Side-chain replacements in an antibody against a YfeK family protein

A helical glutamate stands out on the target, a YfeK family protein from Pseudomonadota: in the starting complex, two arginines and an asparagine of an antibody Fv converge on it. Every structure and every effect on binding described here is computed, and none is measured.

Target sequence: MFNVIRISMMKRNALLFLLCTLFATPLLAKLNAHEEARIAAMLSALGEKKDLTFIRNGSSHNSEEAVSHLQLKLSKTRNRLDSAEQFIDNVASTSSVSGKPYLVRVDGKEETAQVFLHQLIAETDKTVKP

Starting antibody: VH: QVQLVQSGAEVKKPGASVKVSCKASGYTFTYYRIHWVRQAPGQGLEWMGRINPLLGATKYAPRLQDRVTMTRDTSTSTVYMELSSLRSEDTAVYYCARQLQVNIAGVPLDLYWGQGTTVTVSS VL: DVVMTQSPLSLPVTLGQPASISCKSSQSLLTFLGDNGLNWFQQRPGQSPRRLIYKGSNRDSGVPDRFSGSGSGTDFTLKISRVEAEDVGVYYCMQSKHWPWTFGQGTRLEIK

Predicted starting complex, target first:
Amino acid sequence: MFNVIRISMMKRNALLFLLCTLFATPLLAKLNAHEEARIAAMLSALGEKKDLTFIRNGSSHNSEEAVSHLQLKLSKTRNRLDSAEQFIDNVASTSSVSGKPYLVRVDGKEETAQVFLHQLIAETDKTVKP
Amino acid sequence: QVQLVQSGAEVKKPGASVKVSCKASGYTFTYYRIHWVRQAPGQGLEWMGRINPLLGATKYAPRLQDRVTMTRDTSTSTVYMELSSLRSEDTAVYYCARQLQVNIAGVPLDLYWGQGTTVTVSS
Amino acid sequence: DVVMTQSPLSLPVTLGQPASISCKSSQSLLTFLGDNGLNWFQQRPGQSPRRLIYKGSNRDSGVPDRFSGSGSGTDFTLKISRVEAEDVGVYYCMQSKHWPWTFGQGTRLEIK
């Protein structure tokens, strides 16, 4: 949706800049500007992690691929989210198809994406201020 | 409307350094990476590196990594590219270009260019 | 580094005639989402580059429909169905899938 069909529509090419706006209707999408900024900062930091392996459904991905995947999942689910924590816990941590947790490997140590992302957002929150 | 306004032309001697600025406006500065691309006279485009303005994190082209430094000042929404130990072959137009913070499937969304800064390196 | 090879490097064209530019990549640009990390840029004389095509075939906003991109994997083509005077300039392909990003040598389009 985001890359082909969403982008081939006027909305995909220009309108995903609205990812950070109040365009998401108050009825369905409850992420306010602050929560959007928290998610954006976290994903930005994830994309800068060197030597990170993101493991989903048994397949290994680098940090840029992981961010691309999580951005796609965010675009499909943002209307049902109230907070960055809900994004981490309900969307970014497990496969919606298999139910299996995503894993992250950094420096030979492996942990769940849930634990890793909560630590990451806590760090990037220092750069995001209300 | 998105704008990237670069600093003016520079003339330098071999062995010196140059620092080119790129001031961004019309968008949230920290949401977008800034890339630097240069073009020698009559030549093609060469990617130099990029900076993530939120974190200050950088990646540089391997051929330039020993001589290039990219920094930013979030209070002025400005990115800087500094190239040291200049040689005559560094004579080029230097462009900054904006990319949305995240590549989607290896495809940069939004790639807006500054006007370019001519750097001339001559004795 | 991924090598991007354009042909031809010089392309004289009569106004109103079609033009075709080839770009070949030393590695596949097909991404895990099924798109290609291949972009086409136009640089008019004295101007900054402008993106025309992203993902191999998607026109950027404001790009005339006489421009089209095609191809996948390692072989890509930019076509101009009817060349106009304003199309004069240099055209670059660029791959954005692999680190570092790399450009083709450029194709200079001129009106003969």

Numbering runs sequentially along each chain and follows no antibody convention. Binder residues are marked heavy or light, and all others belong to the target.

The glutamate is E48. It forms salt bridges with heavy R33 and R50 and a hydrogen bond with heavy N52, which also bonds to S44. Heavy Y31, L54 and L55 cover the target's A40, A41 and A45, while light F32 rests against H61, E65 and H69. Each candidate is made from the incumbent, the best design up to that point.

1. Light K55->T replaces a CDR-L2 lysine that has no lasting contact with the target. For this replacement, the model expects binding to fall. The threonine cannot be placed reliably, so contacts offer no explanation. The lysine stays.

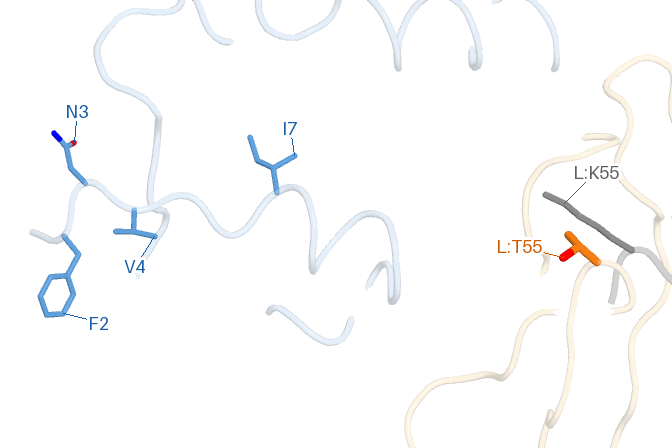
Light K55->T, with the old side chain in gray, the new one in orange, and target F2, N3, V4 and I7 in blue. In every panel, a dashed line is a polar contact in that particular model; only those that persist from model to model count as bonds in the text.

2. Heavy R33->F, in CDR-H1, exchanges the arginine that pairs with E48 and E64 for an aromatic ring. Relative to the incumbent, it strengthens the predicted association and is carried forward. The ring only grazes E48, but the antibody shifts: heavy K59 now pairs with E64, heavy V102 meets L43, and heavy A105 lies against E64. The benefit probably comes from this new seating, in which a lysine takes over one of the arginine's salt bridges.

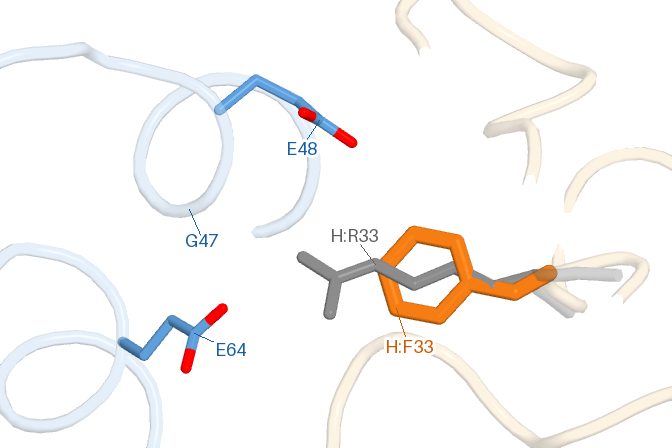
Heavy R33->F with target G47, E48 and E64.

3. Heavy L54->I/light L33->V alters a CDR-H2 leucine lying on A41 and a CDR-L1 leucine that brushes S68. If the binder is given this pair, it is predicted to bind far worse, so both leucines remain. The pose shifts, with the isoleucine still on A41 and the valine lacking a stable partner. Both new side chains branch close to the backbone, which may disturb the fit, but their effects cannot be separated here.

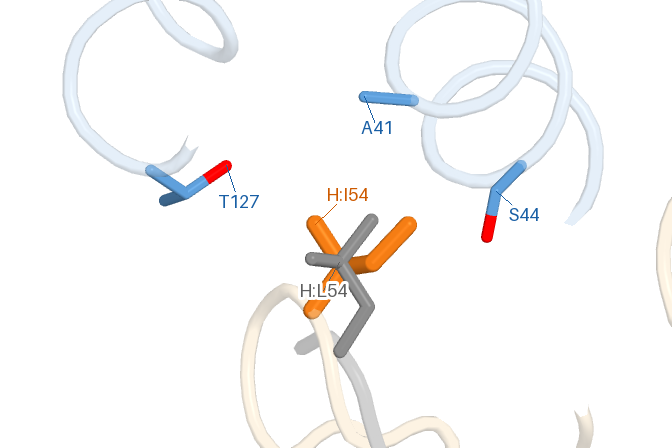
Heavy L54->I with target A41, S44 and T127.

4. Heavy P53->S/L55->F changes a CDR-H2 proline with no persistent target contact and a leucine that touches A45 and E48. Given these replacements, the model expects improved binding, and both enter the incumbent. The serine also stays out of contact, while the phenylalanine spreads over A41, S44, A45 and T124. A broad ring plausibly suits a surface of such short side chains, although the serine could contribute by changing the loop's flexibility.

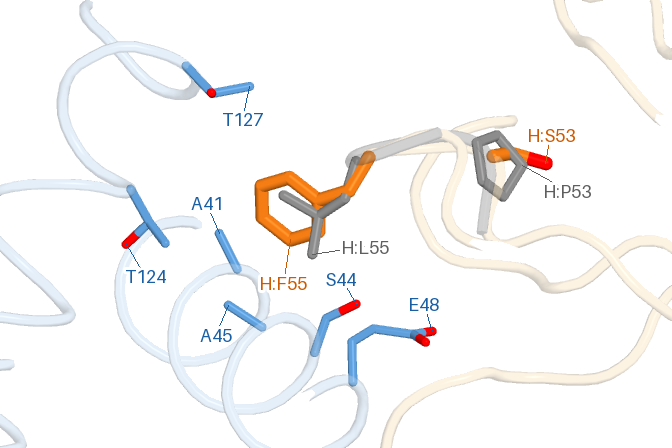
Heavy P53->S/L55->F with target A41, S44, A45, E48, T124 and T127.

5. Heavy A105->N enlarges a CDR-H3 alanine that lies against E64 and hydrogen-bonds to S68 through its backbone. The model expects binding to fall, and the alanine is kept. The backbone bond survives, but the E64 contact does not. Heavy V102 leaves S44, and heavy I104 and light F32 leave S68, although light L33 gains it. The larger, polar amide seems to unsettle the surrounding packing.

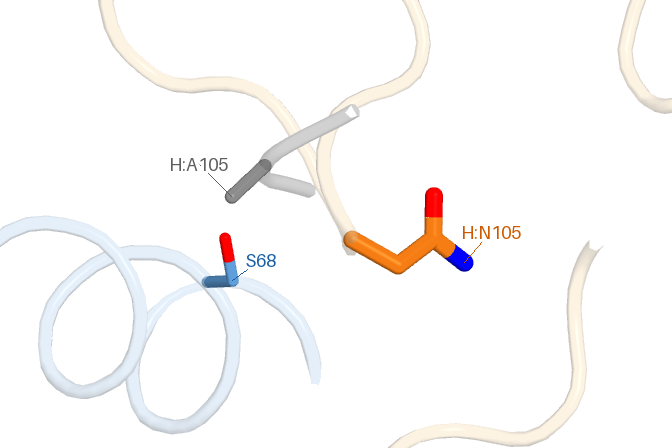
Heavy A105->N with target S68, the old binder laid onto the new pose.

6. Light G37->K adds a long, positively charged side chain at a CDR-L1 glycine with no regular target partner. The computed association strengthens, and this candidate becomes the incumbent. The lysine finds no partner either, but CDR-H3 contacts change. Heavy N103 gains backbone hydrogen bonds to Q71 and R78, and heavy I104 trades S68 for E36, while heavy V102 releases S44 and heavy A105 releases E64. The effect appears indirect, perhaps arising from how the loops support one another.

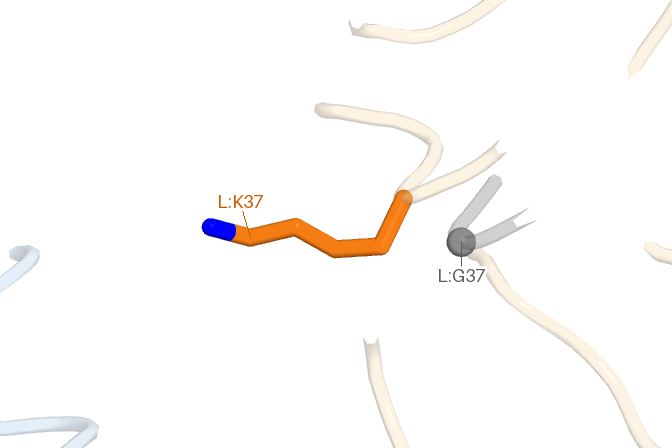
Light G37->K, with no target residue near enough to draw.

7. Heavy L54->Y/F55->N replaces the leucine on A41 and the ring that now covers S44, A45 and T124. With this pair, the binder is predicted to bind far worse, and the incumbent stands. The tyrosine keeps A41 and adds hydrogen bonds to T127 and the backbone of T124. The asparagine only skims S44, A45 and E48, and heavy A105 loses contact with E36. Lost nonpolar cover probably outweighs the new bonds, though neither replacement is tested alone.

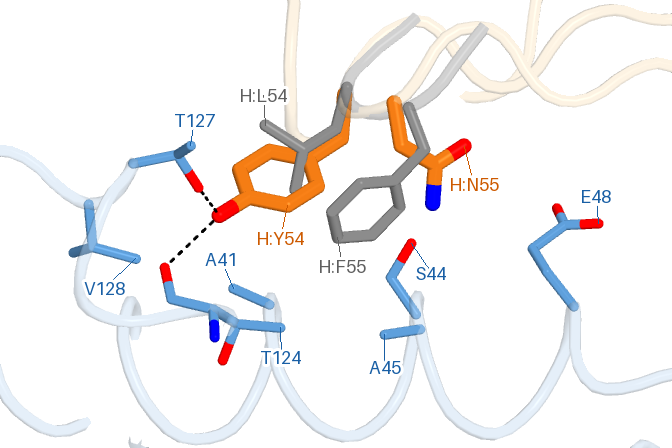
Heavy L54->Y/F55->N with target A41, S44, A45, E48, T124 and T127.

8. Light L33->I substitutes an isomer for the leucine that now sits against S68 and H69. The model expects binding to be essentially unaltered. Isoleucine keeps both contacts and also reaches L72, an addition that apparently matters little. The leucine is retained.

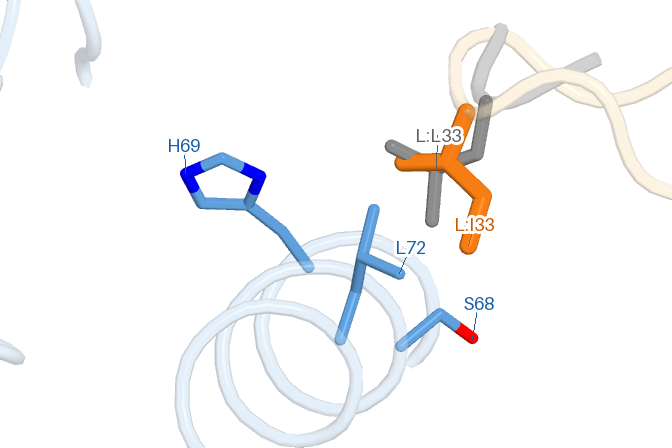
Light L33->I with target S68, H69 and L72.

9. Heavy F55->M/light L33->I changes the ring over S44, A45 and T124 together with the leucine on S68 and H69. For this pair, the model expects binding to hold, and neither is adopted. Methionine lies on A45 and E48, and isoleucine again adds L72. Since the isoleucine alone makes little difference, a flexible nonpolar chain seems an adequate substitute for the ring.

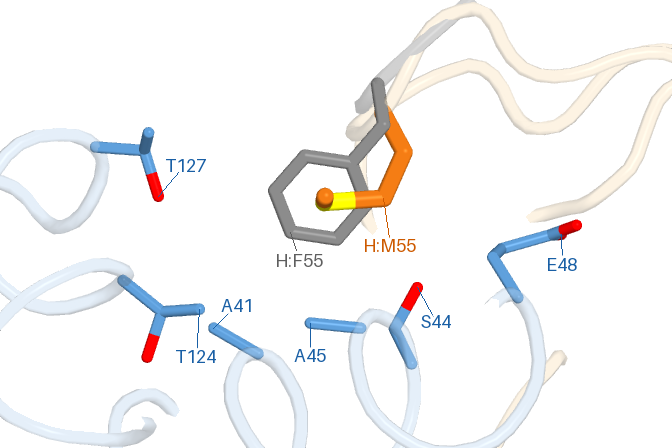
Heavy F55->M with target A41, S44, A45, E48 and T124.

10. Light W99->Y replaces a CDR-L3 tryptophan that leans on E64 and hydrogen-bonds to it. Relative to the incumbent, the predicted association scarcely changes, so tryptophan stays. Tyrosine makes both interactions, though heavy A105 slips off E36. Each residue offers an aromatic face and a hydrogen-bond donor, which may be why either serves.

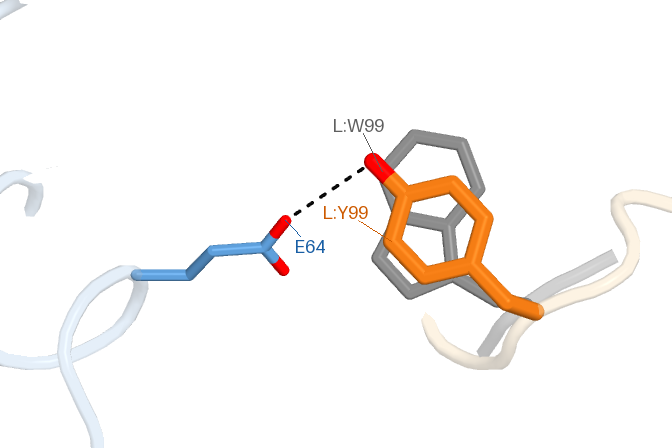
Light W99->Y with target E64.

11. Heavy A105->P puts proline in place of the alanine, which now touches E36 and R78. So modified, the binder is expected to bind about the same, and the incumbent is unchanged. Proline preserves both contacts, while heavy I104 loses E36. Taken with the asparagine result, this suggests a preference for compact, nonpolar residues, although the loop's contacts differ between the two tests.

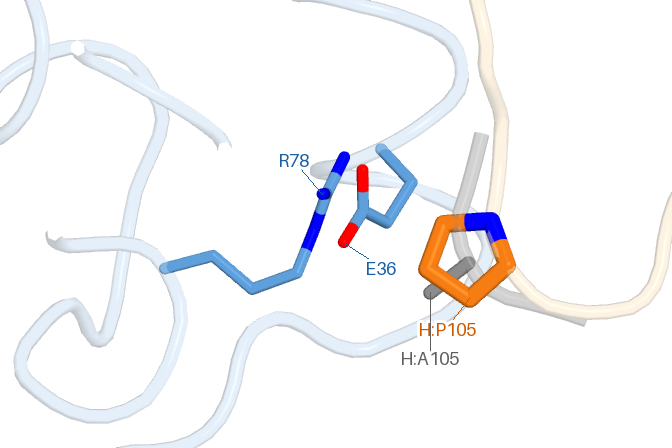
Heavy A105->P with target E36 and R78.

12. Heavy V102->W puts an indole ring where a CDR-H3 valine sits among A40, L43 and Q71. Given this replacement, the model expects diminished binding, and valine is kept. Tryptophan touches A40 and Q71 but misses L43. Heavy N103 also loses its backbone bond to Q71, and heavy I104 parts from E36 and A40. The ring is probably too bulky to let the loop settle between the helices.

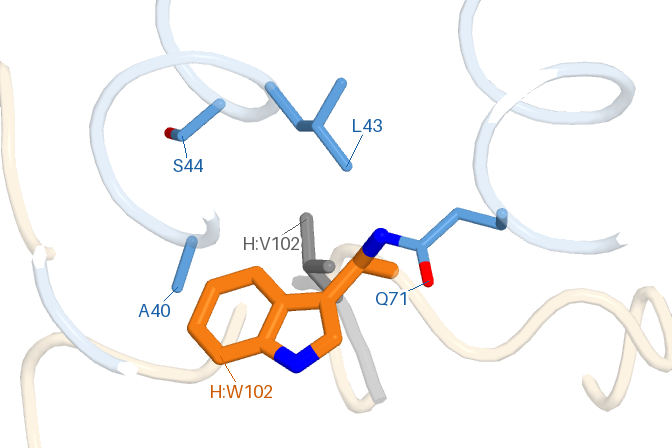
Heavy V102->W with target A40, L43, S44 and Q71.

13. Heavy L54->R/F55->M exchanges the leucine on A41 and the phenylalanine on S44, A45 and T124. The model expects binding to hold roughly level, and the incumbent remains. Arginine maintains the A41 contact, methionine takes A45 and E48, and heavy I104 loses E36. The hydrocarbon stem of arginine may do the work of leucine.

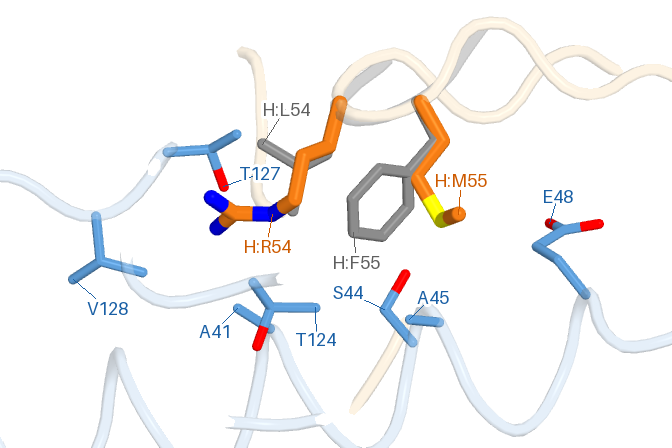
Heavy L54->R/F55->M with target A41, S44, A45, E48 and T124.

14. Light F32->M replaces the CDR-L1 ring that rests against H61, E65 and H69. The modelled association is little altered, and phenylalanine stays. Methionine retains only H61, which suggests that the ring's other contacts contribute modestly.

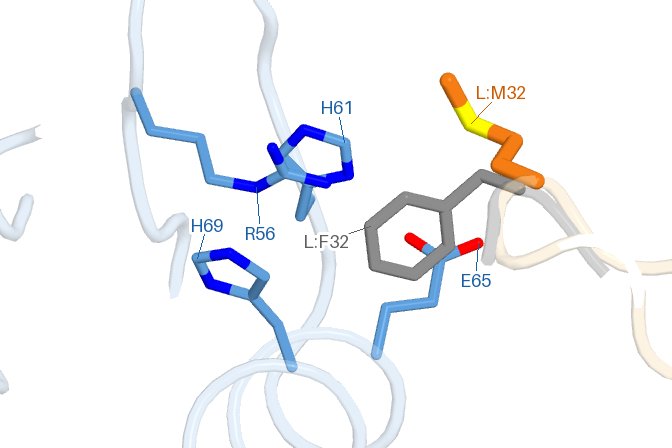
Light F32->M with target R56, H61, E65 and H69.

15. Heavy N103->T changes the CDR-H3 residue whose backbone bonds to Q71 and R78. With threonine here, the binder is predicted to bind much as before, so asparagine is kept. Both bonds persist, presumably because they need no particular side chain, although heavy A105 loses E36.

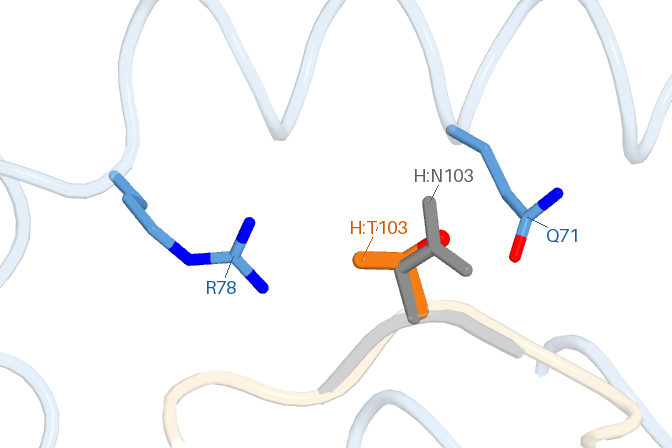
Heavy N103->T with target Q71 and R78.

16. Heavy I104->L moves the branch point of a CDR-H3 side chain lying on E36 and A40. The model expects binding that is about unaltered, and isoleucine remains. Leucine touches the same residues, so this spot appears to accept either shape.

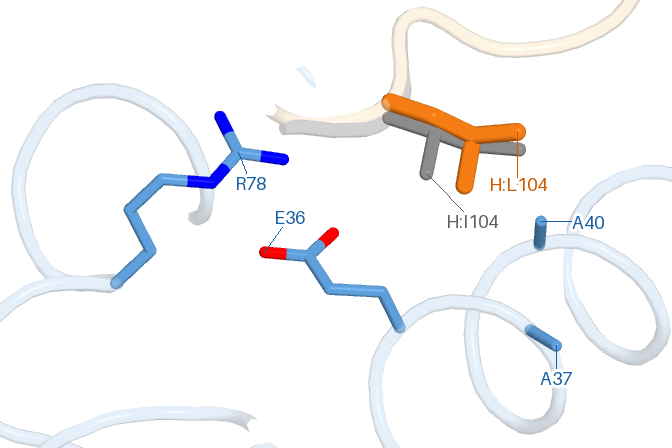
Heavy I104->L with target E36, A37, A40 and R78.

17. Heavy N103->V places a nonpolar side chain on the backbone that bonds to Q71 and R78. For this replacement, the model expects binding to hold, and the incumbent stands. Both bonds survive even though the valine side chain cannot form any, supporting the inference that the main chain does the work here.

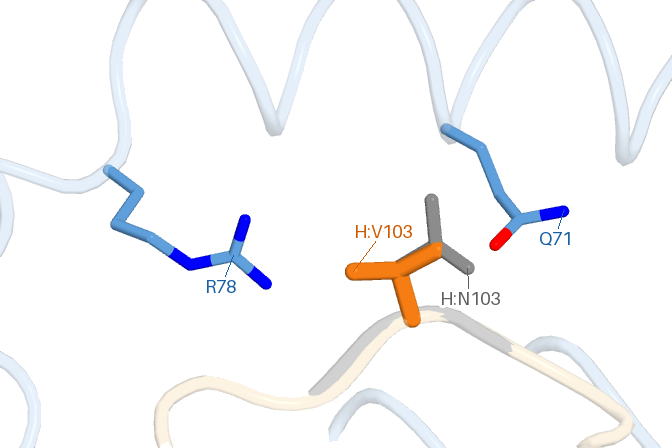
Heavy N103->V with target Q71 and R78.

The best design overall is candidate 6, which carries heavy R33->F/P53->S/L55->F and light G37->K. It is predicted to bind far better than the starting antibody, and its interface is modelled with confidence.

Final antibody: VH: QVQLVQSGAEVKKPGASVKVSCKASGYTFTYYFIHWVRQAPGQGLEWMGRINSLFGATKYAPRLQDRVTMTRDTSTSTVYMELSSLRSEDTAVYYCARQLQVNIAGVPLDLYWGQGTTVTVSS VL: DVVMTQSPLSLPVTLGQPASISCKSSQSLLTFLGDNKLNWFQQRPGQSPRRLIYKGSNRDSGVPDRFSGSGSGTDFTLKISRVEAEDVGVYYCMQSKHWPWTFGQGTRLEIK

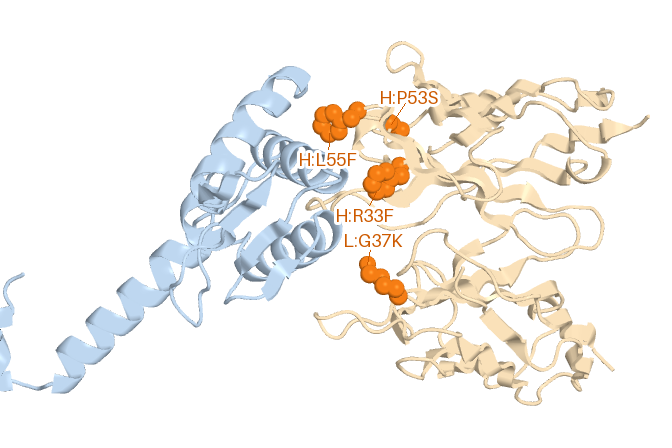
The whole final complex, with the target in pale blue, the binder in pale orange, and side chains that differ from the start as orange spheres.

The predictions favor a binder that meets this target's glutamates with selected polar partners: heavy R50 and N52 for E48, and heavy K59 with an aromatic donor at light 99 for E64. Heavy N52 and Q101 supply hydrogen bonds to S44. Phenylalanine at heavy 33 and lysine at light 37 are preferred despite making little or no direct contact.

Around these anchors, the predictions favor nonpolar side chains of fitting size. These are phenylalanine or methionine at heavy 55, valine at heavy 102, isoleucine or leucine at heavy 104 and light 33, and alanine or proline at heavy 105. Light 32 accepts phenylalanine or methionine, and heavy 103 keeps its backbone bonds with each side chain tried. The replacements to avoid, by the same predictions, are tryptophan at heavy 102, asparagine at heavy 105, threonine at light 55 and, above all, the pairs heavy L54->I/light L33->V and heavy L54->Y/F55->N.